User: The target is the GTP-dependent dephospho-CoA kinase from Thermoprotei.

Target sequence: MRTHLKLREELREACRIPLGVAIYREPREAVLLIRELIQAVRPPMLISVGDFVTANLWHSGLRPDIAIVDLRVMRRASERDVRGMLGKGYVVLRCVNPPGTLTQDAITRVKDAVRAAEEGSRALLIVEGEEDLLALPAIAFAPDRSIVVYGLWLGAAVAVICHPYVKRGVKRFMREGFTEA

Starting minibinder, 73 residues: DDDDEDEEELKKMFKAIKKLHKEYKKVSSKSSKKKKIAFYIINAASGLNFFFKTGGKDPEIIDEINEIEKEIQ

Backbone model:
Amino acid sequence: MRTHLKLREELREACRIPLGVAIYREPREAVLLIRELIQAVRPPMLISVGDFVTANLWHSGLRPDIAIVDLRVMRRASERDVRGMLGKGYVVLRCVNPPGTLTQDAITRVKDAVRAAEEGSRALLIVEGEEDLLALPAIAFAPDRSIVVYGLWLGAAVAVICHPYVKRGVKRFMREGFTEA
Amino acid sequence: DDDDEDEEELKKMFKAIKKLHKEYKKVSSKSSKKKKIAFYIINAASGLNFFFKTGGKDPEIIDEINEIEKEIQ
């Protein structure tokens, strides 16, 4: 936990730029487009980041190989409730990731989740803190052509095809967009 | 530092977008291949825009990428 990375403040606004295909649709329509993307790409791994995105995929019948969530929306009887995934054959992993940071603990757990998924398991990574920035290691460490789906603050979904060029850029951003805390 | 290497990689990504855009124009509008190509173009263009903006640079390449994205929506 000695490498506690904090996102450079001057980059916060720019991080609203989607890393991949932005889907500005209602959740049901967004899921339909995500299904089209999956069918077109045939990804080796599907990763969801965020309670809202994960819940919408889950309730539509899509089963991510890895789901990264914080479970903060428990008290809203809503589309964000992913607790129903517990006990459905997901290996449960946990990490600590304070807001605006990327901890070594979180990075290691994302790598563990990818490893488990490559071995044929499904992984649920429960984050104490904020899971938003974990989309970065998810993209960086996922197998080539995997799809990572995450949400923007306006309810849009973003689906990233983890092409080698994109993964390289994300790895660079993880090195240069953060400072040690 | 890897500034020259990063610039070369971003130029390769831009070249790939332009090549995919040419292929996109040749393929039938009803083909599932056309939709797949569009997904890859949008994905790469968005990533490129993100990397330029977060790197503190704003080269003329972004304008050309924006035009391509408008064409394919």
């Amino acid at each position: 936990m000695r490498t506690h990375l904090k996102l450079r403040e001057e980059l916060r606004e720019a991080c609203r730029i989607p890393l991949g295909v932005a889907i500005y649709r209602e959740p049901r329509e967004a899921v339909l487009l995500i299904r089209e993307l999956i069918q077109a790409v045939r990804p080796p791994m599907l990763i969801s980041v965020g309670d809202f995105v994960t819940a919408n995929l889950w309730h539509s019948g899509l089963r991510p190989d890895i789901a990264i969530v914080d479970l903060r929306v428990m008290r809203r009887a809503s589309e964000r409730d992913v607790r129903g995934m517990l006990g459905k054959g997901y290996v449960v992993l946990r990490c600590v990731n304070p807001p605006g940071t990327l901890t070594q603990d979180a990075i290691t757990r994302v790598k563990d989740a990818v490893r488990a998924a490559e071995e044929g398991s499904r992984a649920l990574l429960i984050v104490e803190g904020e899971e938003d920035l974990l989309a970065l290691p998810a993209i960086a460490f996922a197998p080539d052509r995997s799809i990572v789906v995450y949400g923007l603050w306006l309810g849009a979904a973003v689906a990233v095809i983890c092409h080698p060029y994109v993964k390289r850029g994300v790895k660079r951003f993880m090195r240069e967009g953060f400072t040690e805390a | 530092d890897d500034d020259d290497e990063d610039e070369e990689e971003l130029k390769k990504m831009f070249k790939a977008i332009k090549k995919l855009h040419k292929e996109y124009k040749k393929v039938s509008s009803k083909s599932s291949k056309k939709k797949k190509i569009a997904f890859y173009i949008i994905n790469a263009a968005s990533g490129l825009n993100f990397f330029f903006k977060t790197g503190g640079k704003d080269p003329e390449i972004i304008d050309e990428i924006n035009e391509i994205e408008k064409e394919i929506q």

What is the site like?

Advisor: It spans helices, strands and loops, mixing hydrophobic patches, exposed backbone and charged side chains. All structures and binding effects here are computed estimates that only experiments could confirm. Each round makes replacements in the current lead, the best binder so far, and only improvements carry forward.

User: Would the Lys35→Gln variant be a stronger or a weaker candidate?

Advisor: Far weaker, by prediction. On the binder's second helix, Lys35 forms a salt bridge with target Glu36. Glutamine offers a hydrogen bond instead, and binder Tyr40 also loses contact with target Val41. The positive charge probably matters here.

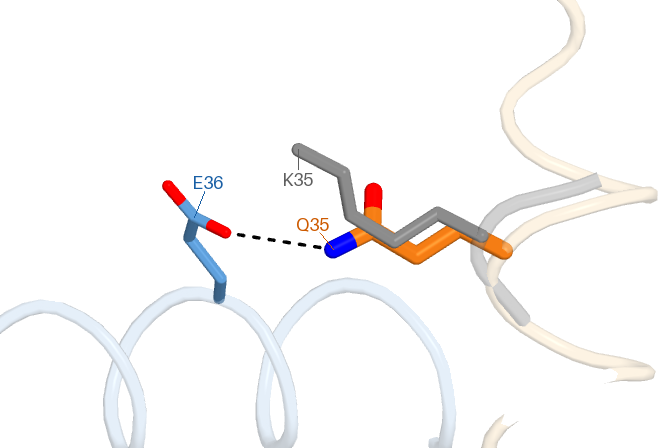
Lys35→Gln beside target Glu36, with the old side chain gray, the new one orange and target residues blue. In every panel, a dashed line is a polar contact in that particular model; only those that persist from model to model count as bonds in the text.

User: True or false: Lys36→Trp changes binding very little.

Advisor: False; predicted binding deteriorates sharply. Binder Lys36 rests against target Ala40, whereas the tryptophan variant cannot be placed reliably. A rigid double ring may not fit where a flexible chain does.

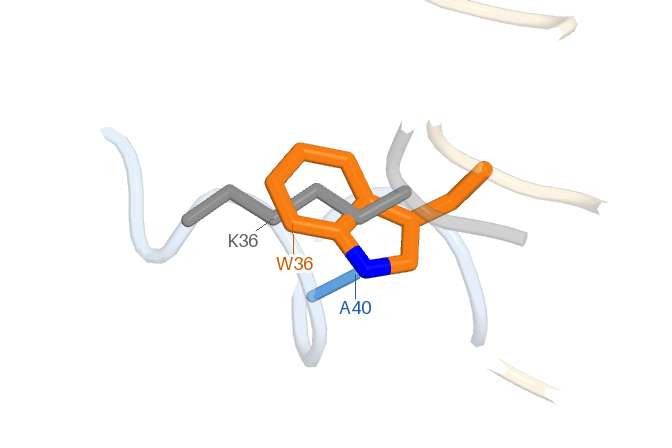
Lys36→Trp beside target Ala40.

User: True or false: the Phe51→Met variant binds less tightly than the current lead.

Advisor: True, it is expected to bind less tightly. Phe51, on the binder's second helix, touches target Leu19, Gly169 and Val170. Methionine keeps only Gly169, suggesting that a slim hydrophobic chain covers this patch less well than a ring.

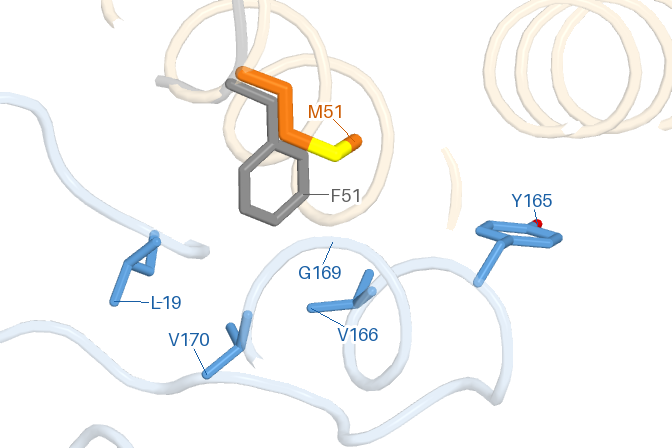
Phe51→Met among target Leu19, Gly169 and Val170.

User: What verdict would you give Asn43→Tyr?

Advisor: Unfavourable; modelled binding drops steeply. Midway along the binder's second helix, Asn43 sits against target Ile161 and hydrogen-bonds to its backbone. With tyrosine, no convincing bound arrangement emerges. It is probably too long to reproduce that bond.

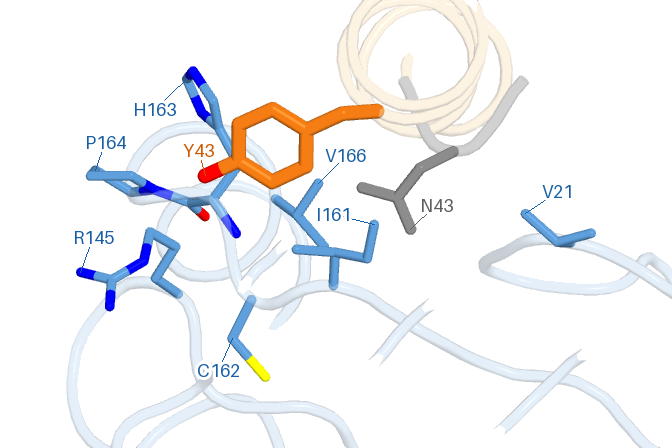
Asn43→Tyr near target Val21, Ile161 and His163.

User: Would the binder bind better or worse after Asn43→Trp?

Advisor: Much worse, the prediction suggests. Asparagine's bond to the target's Ile161 backbone gives way to an uncertain binding position. Both aromatic replacements point to a need for something small and polar.

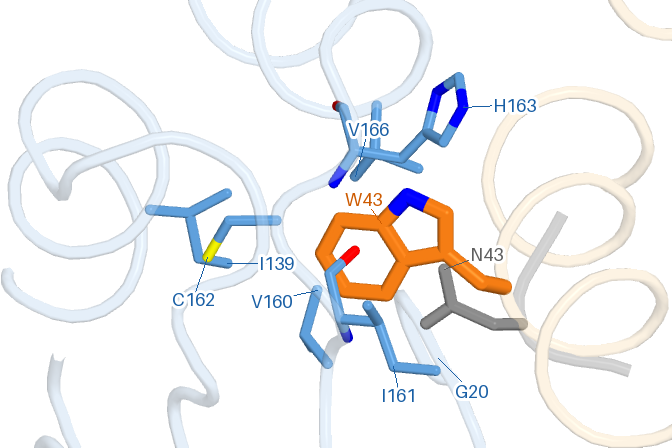
Asn43→Trp laid onto the earlier design's pose, near target Val160, Ile161 and Cys162.

User: Would Ile42→Thr with Phe51→Leu make a stronger or a weaker candidate?

Advisor: Much weaker, as modelled. Binder Thr42 still touches target Val21, though it is more polar than isoleucine. Binder Leu51 keeps target Gly169 but loses Leu19 and Val170, while binder Ala16 gains contact with target Tyr165. Reduced hydrophobic coverage is a plausible cause, but this round cannot apportion it between the replacements.

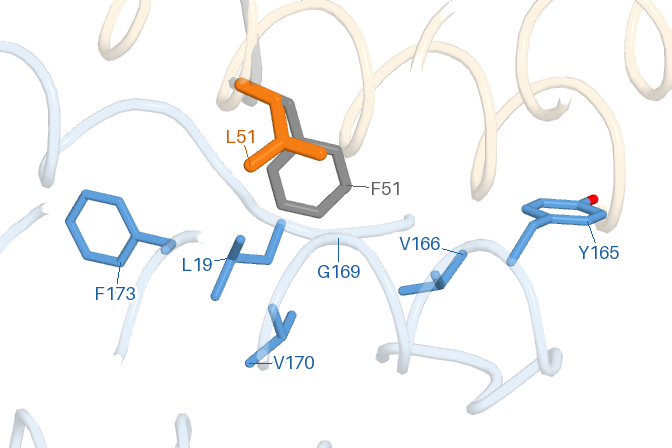
Phe51→Leu among target Leu19, Gly169 and Val170.

User: True or false: Gly47→Lys makes little difference to binding.

Advisor: False; computed binding falls a long way. Gly47, on the binder's second helix, only grazes target Pro18 and Leu19, and the lysine variant has no dependable placement. Having no side chain may let the helix approach closely.

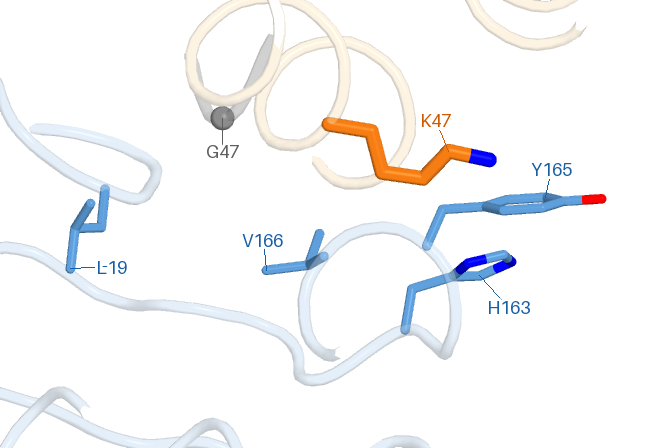
Gly47→Lys near target Leu19, His163, Tyr165 and Val166.

User: True or false: Phe39→Gln loosens binding relative to the current lead.

Advisor: True, and the predicted loss is large. Binder Phe39 lies across Leu33, Glu36, Leu37 and Ala40 on a target helix. With glutamine the complex becomes uncertain, presumably because a polar amide suits this mostly hydrophobic surface poorly.

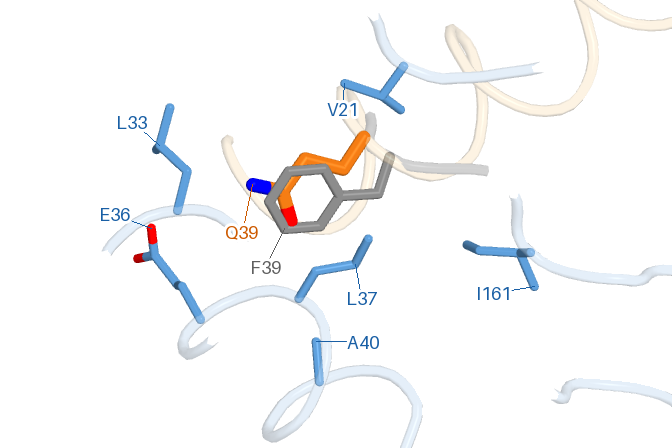
Phe39→Gln facing target Leu33, Glu36, Leu37 and Ala40.

User: What is your verdict on Phe50→Ile?

Advisor: Unfavourable; expected binding goes far down. Binder Phe50 nestles among target Cys15, Ile17, Leu19 and Phe173, while the isoleucine variant finds no clear binding position. Hydrophobicity alone seems insufficient without the ring's reach and flat shape.

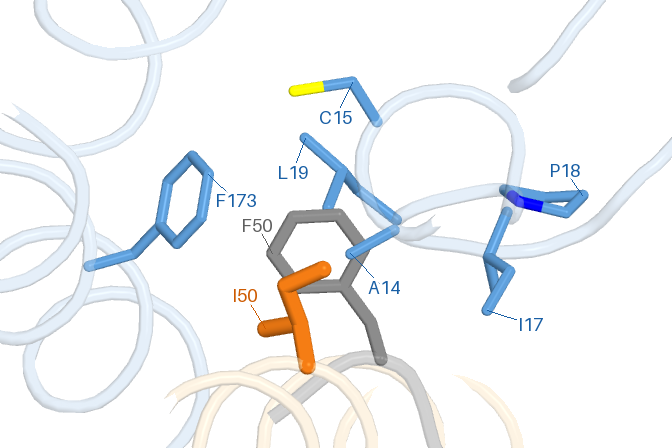
Phe50→Ile among target Cys15, Ile17, Leu19 and Phe173.

User: Would binding be better or worse after Asp6→Gln?

Advisor: Better, by prediction, so this becomes the current lead. On the binder's first helix, Asp6 forms a salt bridge with target Arg172 but also sits near the target's negative Glu176. Glutamine gives up the bridge and still leans on Arg172. Binder Asp2 gains a backbone hydrogen bond to that arginine, and binder Phe51 reaches target Val166. Relief from repulsion, with these new contacts, may outweigh the lost bridge.

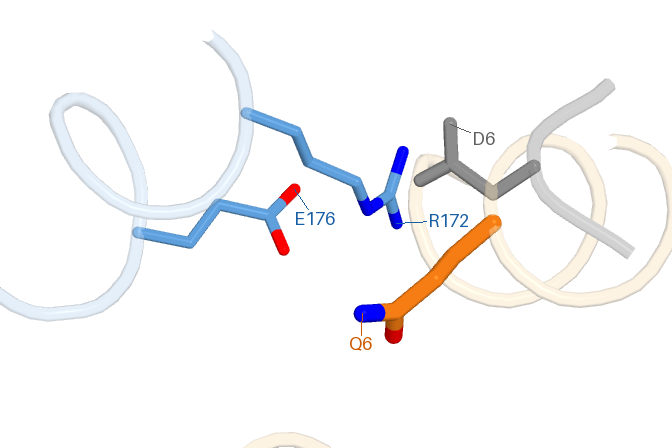
Asp6→Gln beside target Arg172 and Glu176.

User: Would the Phe39→Trp variant be a stronger or a weaker candidate?

Advisor: Neither; it is modelled as about equivalent, so the binder keeps Phe39. Tryptophan retains target Leu37 and Ala40 but loses Leu33 and Glu36. This patch seems to accept either aromatic side chain, unlike glutamine.

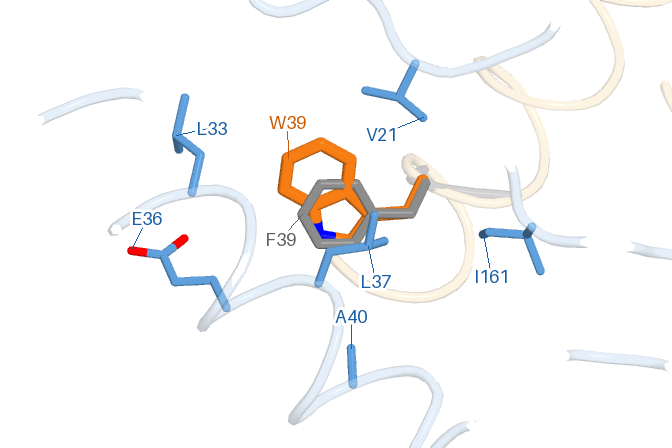
Phe39→Trp facing target Leu33, Glu36, Leu37 and Ala40.

User: True or false: Lys36→Val with Phe50→Lys changes binding very little.

Advisor: False; predicted binding deteriorates greatly. In the current lead, Lys36 meets target Ala40 and Phe50 fills the patch around target Leu19 and Phe173. The variant's contacts cannot be assigned with confidence. Burying a charge in that patch is likely costly, although either replacement could contribute.

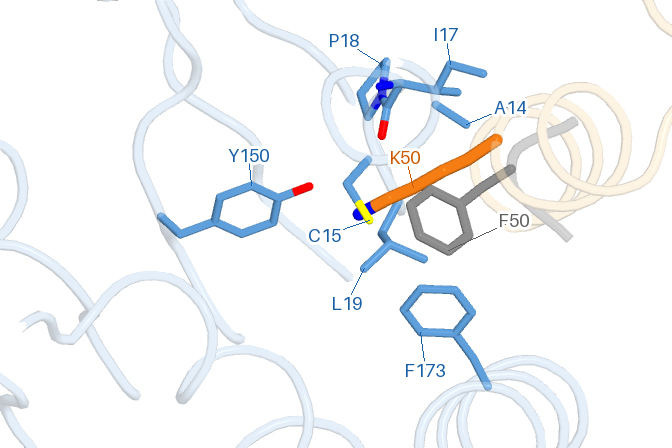
Phe50→Lys laid onto the earlier design's pose, among target Cys15, Ile17, Leu19 and Phe173.

User: True or false: the Ala16→Tyr variant binds less tightly than the current lead.

Advisor: False; it is predicted to bind more tightly and takes over as the current lead. Ala16, on the binder's first helix, scarcely reaches target Tyr165. Tyrosine lies against target His163 and Tyr165 and hydrogen-bonds to the histidine. Its ring and hydroxyl apparently make use of space that alanine leaves empty.

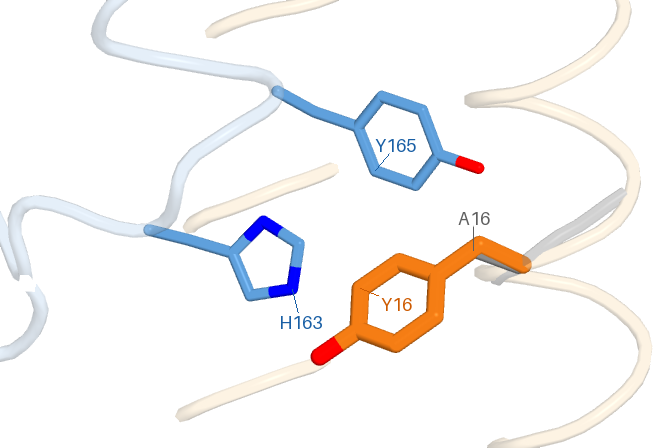
Ala16→Tyr beside target His163 and Tyr165.

User: What verdict would you give Phe50→Ser?

Advisor: Unfavourable; computed binding drops heavily. Serine keeps target Ile17 and adds a hydrogen bond to the target's Pro18 backbone, but loses Cys15, Leu19 and Phe173. Binder Asp2 also loses its bond to target Arg172, and binder Glu9 its packing against target Arg168. The new polar contact seems a poor trade for a buried ring.

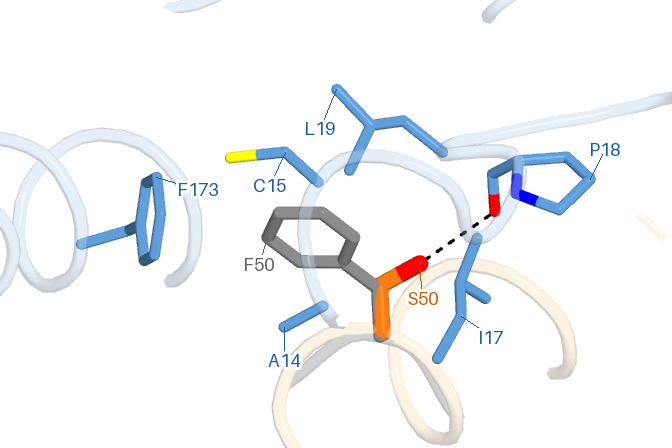
Phe50→Ser among target Ile17, Pro18, Leu19 and Phe173.

User: Would the binder bind better or worse after Lys53→Ala with Ile65→Val?

Advisor: Better, as modelled, and both join the current lead. Lys53, on the binder's second helix, rests on target Ile17, whereas alanine only brushes target Ala14 and Ile17. Position 65, on the binder's third helix, has no lasting target contact before or after. Elsewhere, binder Glu5 gains a salt bridge with target Arg172. The local contacts do not explain the gain, and neither replacement can be credited alone.

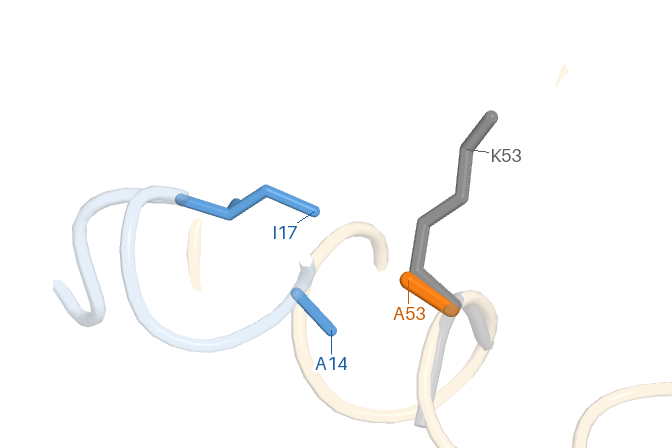
Lys53→Ala beside target Ala14 and Ile17.

User: Would the Met13→Phe variant be a stronger or a weaker candidate?

Advisor: Weaker, the prediction suggests, so Met13 stays on the binder's first helix. Both side chains touch target Tyr165. However, binder Glu5 loses its bridge to target Arg172, and binder Thr54 trades target Leu11 for Ala14. The stiffer ring may shift how the binder sits.

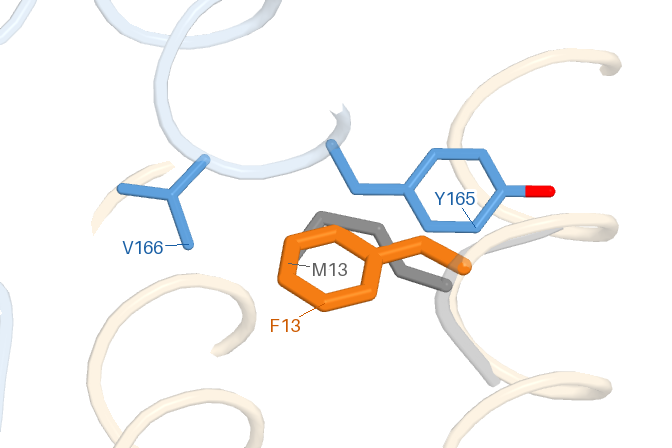
Met13→Phe beside target Tyr165 and Val166.

User: Which design is best overall?

Advisor: The one carrying Asp6→Gln, Ala16→Tyr, Lys53→Ala and Ile65→Val. Its predicted binding is far better than the starting design's, and its interface is modelled with confidence.

Final sequence: DDDDEQEEELKKMFKYIKKLHKEYKKVSSKSSKKKKIAFYIINAASGLNFFFATGGKDPEIIDEVNEIEKEIQ

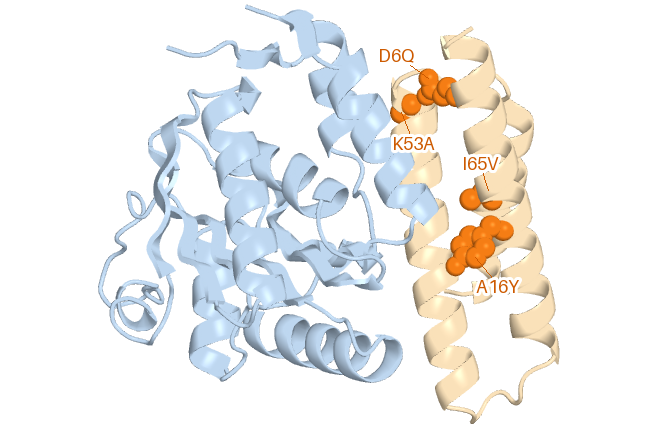
The whole final complex, with the target pale blue, the binder pale orange and side chains that differ from the start as orange spheres.

User: What does this target want from a binder?

Advisor: The predictions favour a second helix that lays aromatic rings on hydrophobic patches: Phe or Trp at 39 against target Leu37 and Ala40, and Phe at 50 and 51 around target Leu19. Between them, they favour compact residues, with Asn43 bonding to target backbone and Gly47 leaving room. Binder Ser46 also bonds to backbone, though no round tests it. Nearby, binder Lys35 pairs with target Glu36.

On the binder's first helix, they favour neutral Gln6 near target Arg172 and Glu176, flexible Met13, and Tyr16 reaching target His163 and Tyr165.

They argue against non-aromatic residues at binder positions 39, 50 and 51, bulky rings at 13, 36 and 43, a long charged chain at 47, and removing the positive charge at 35.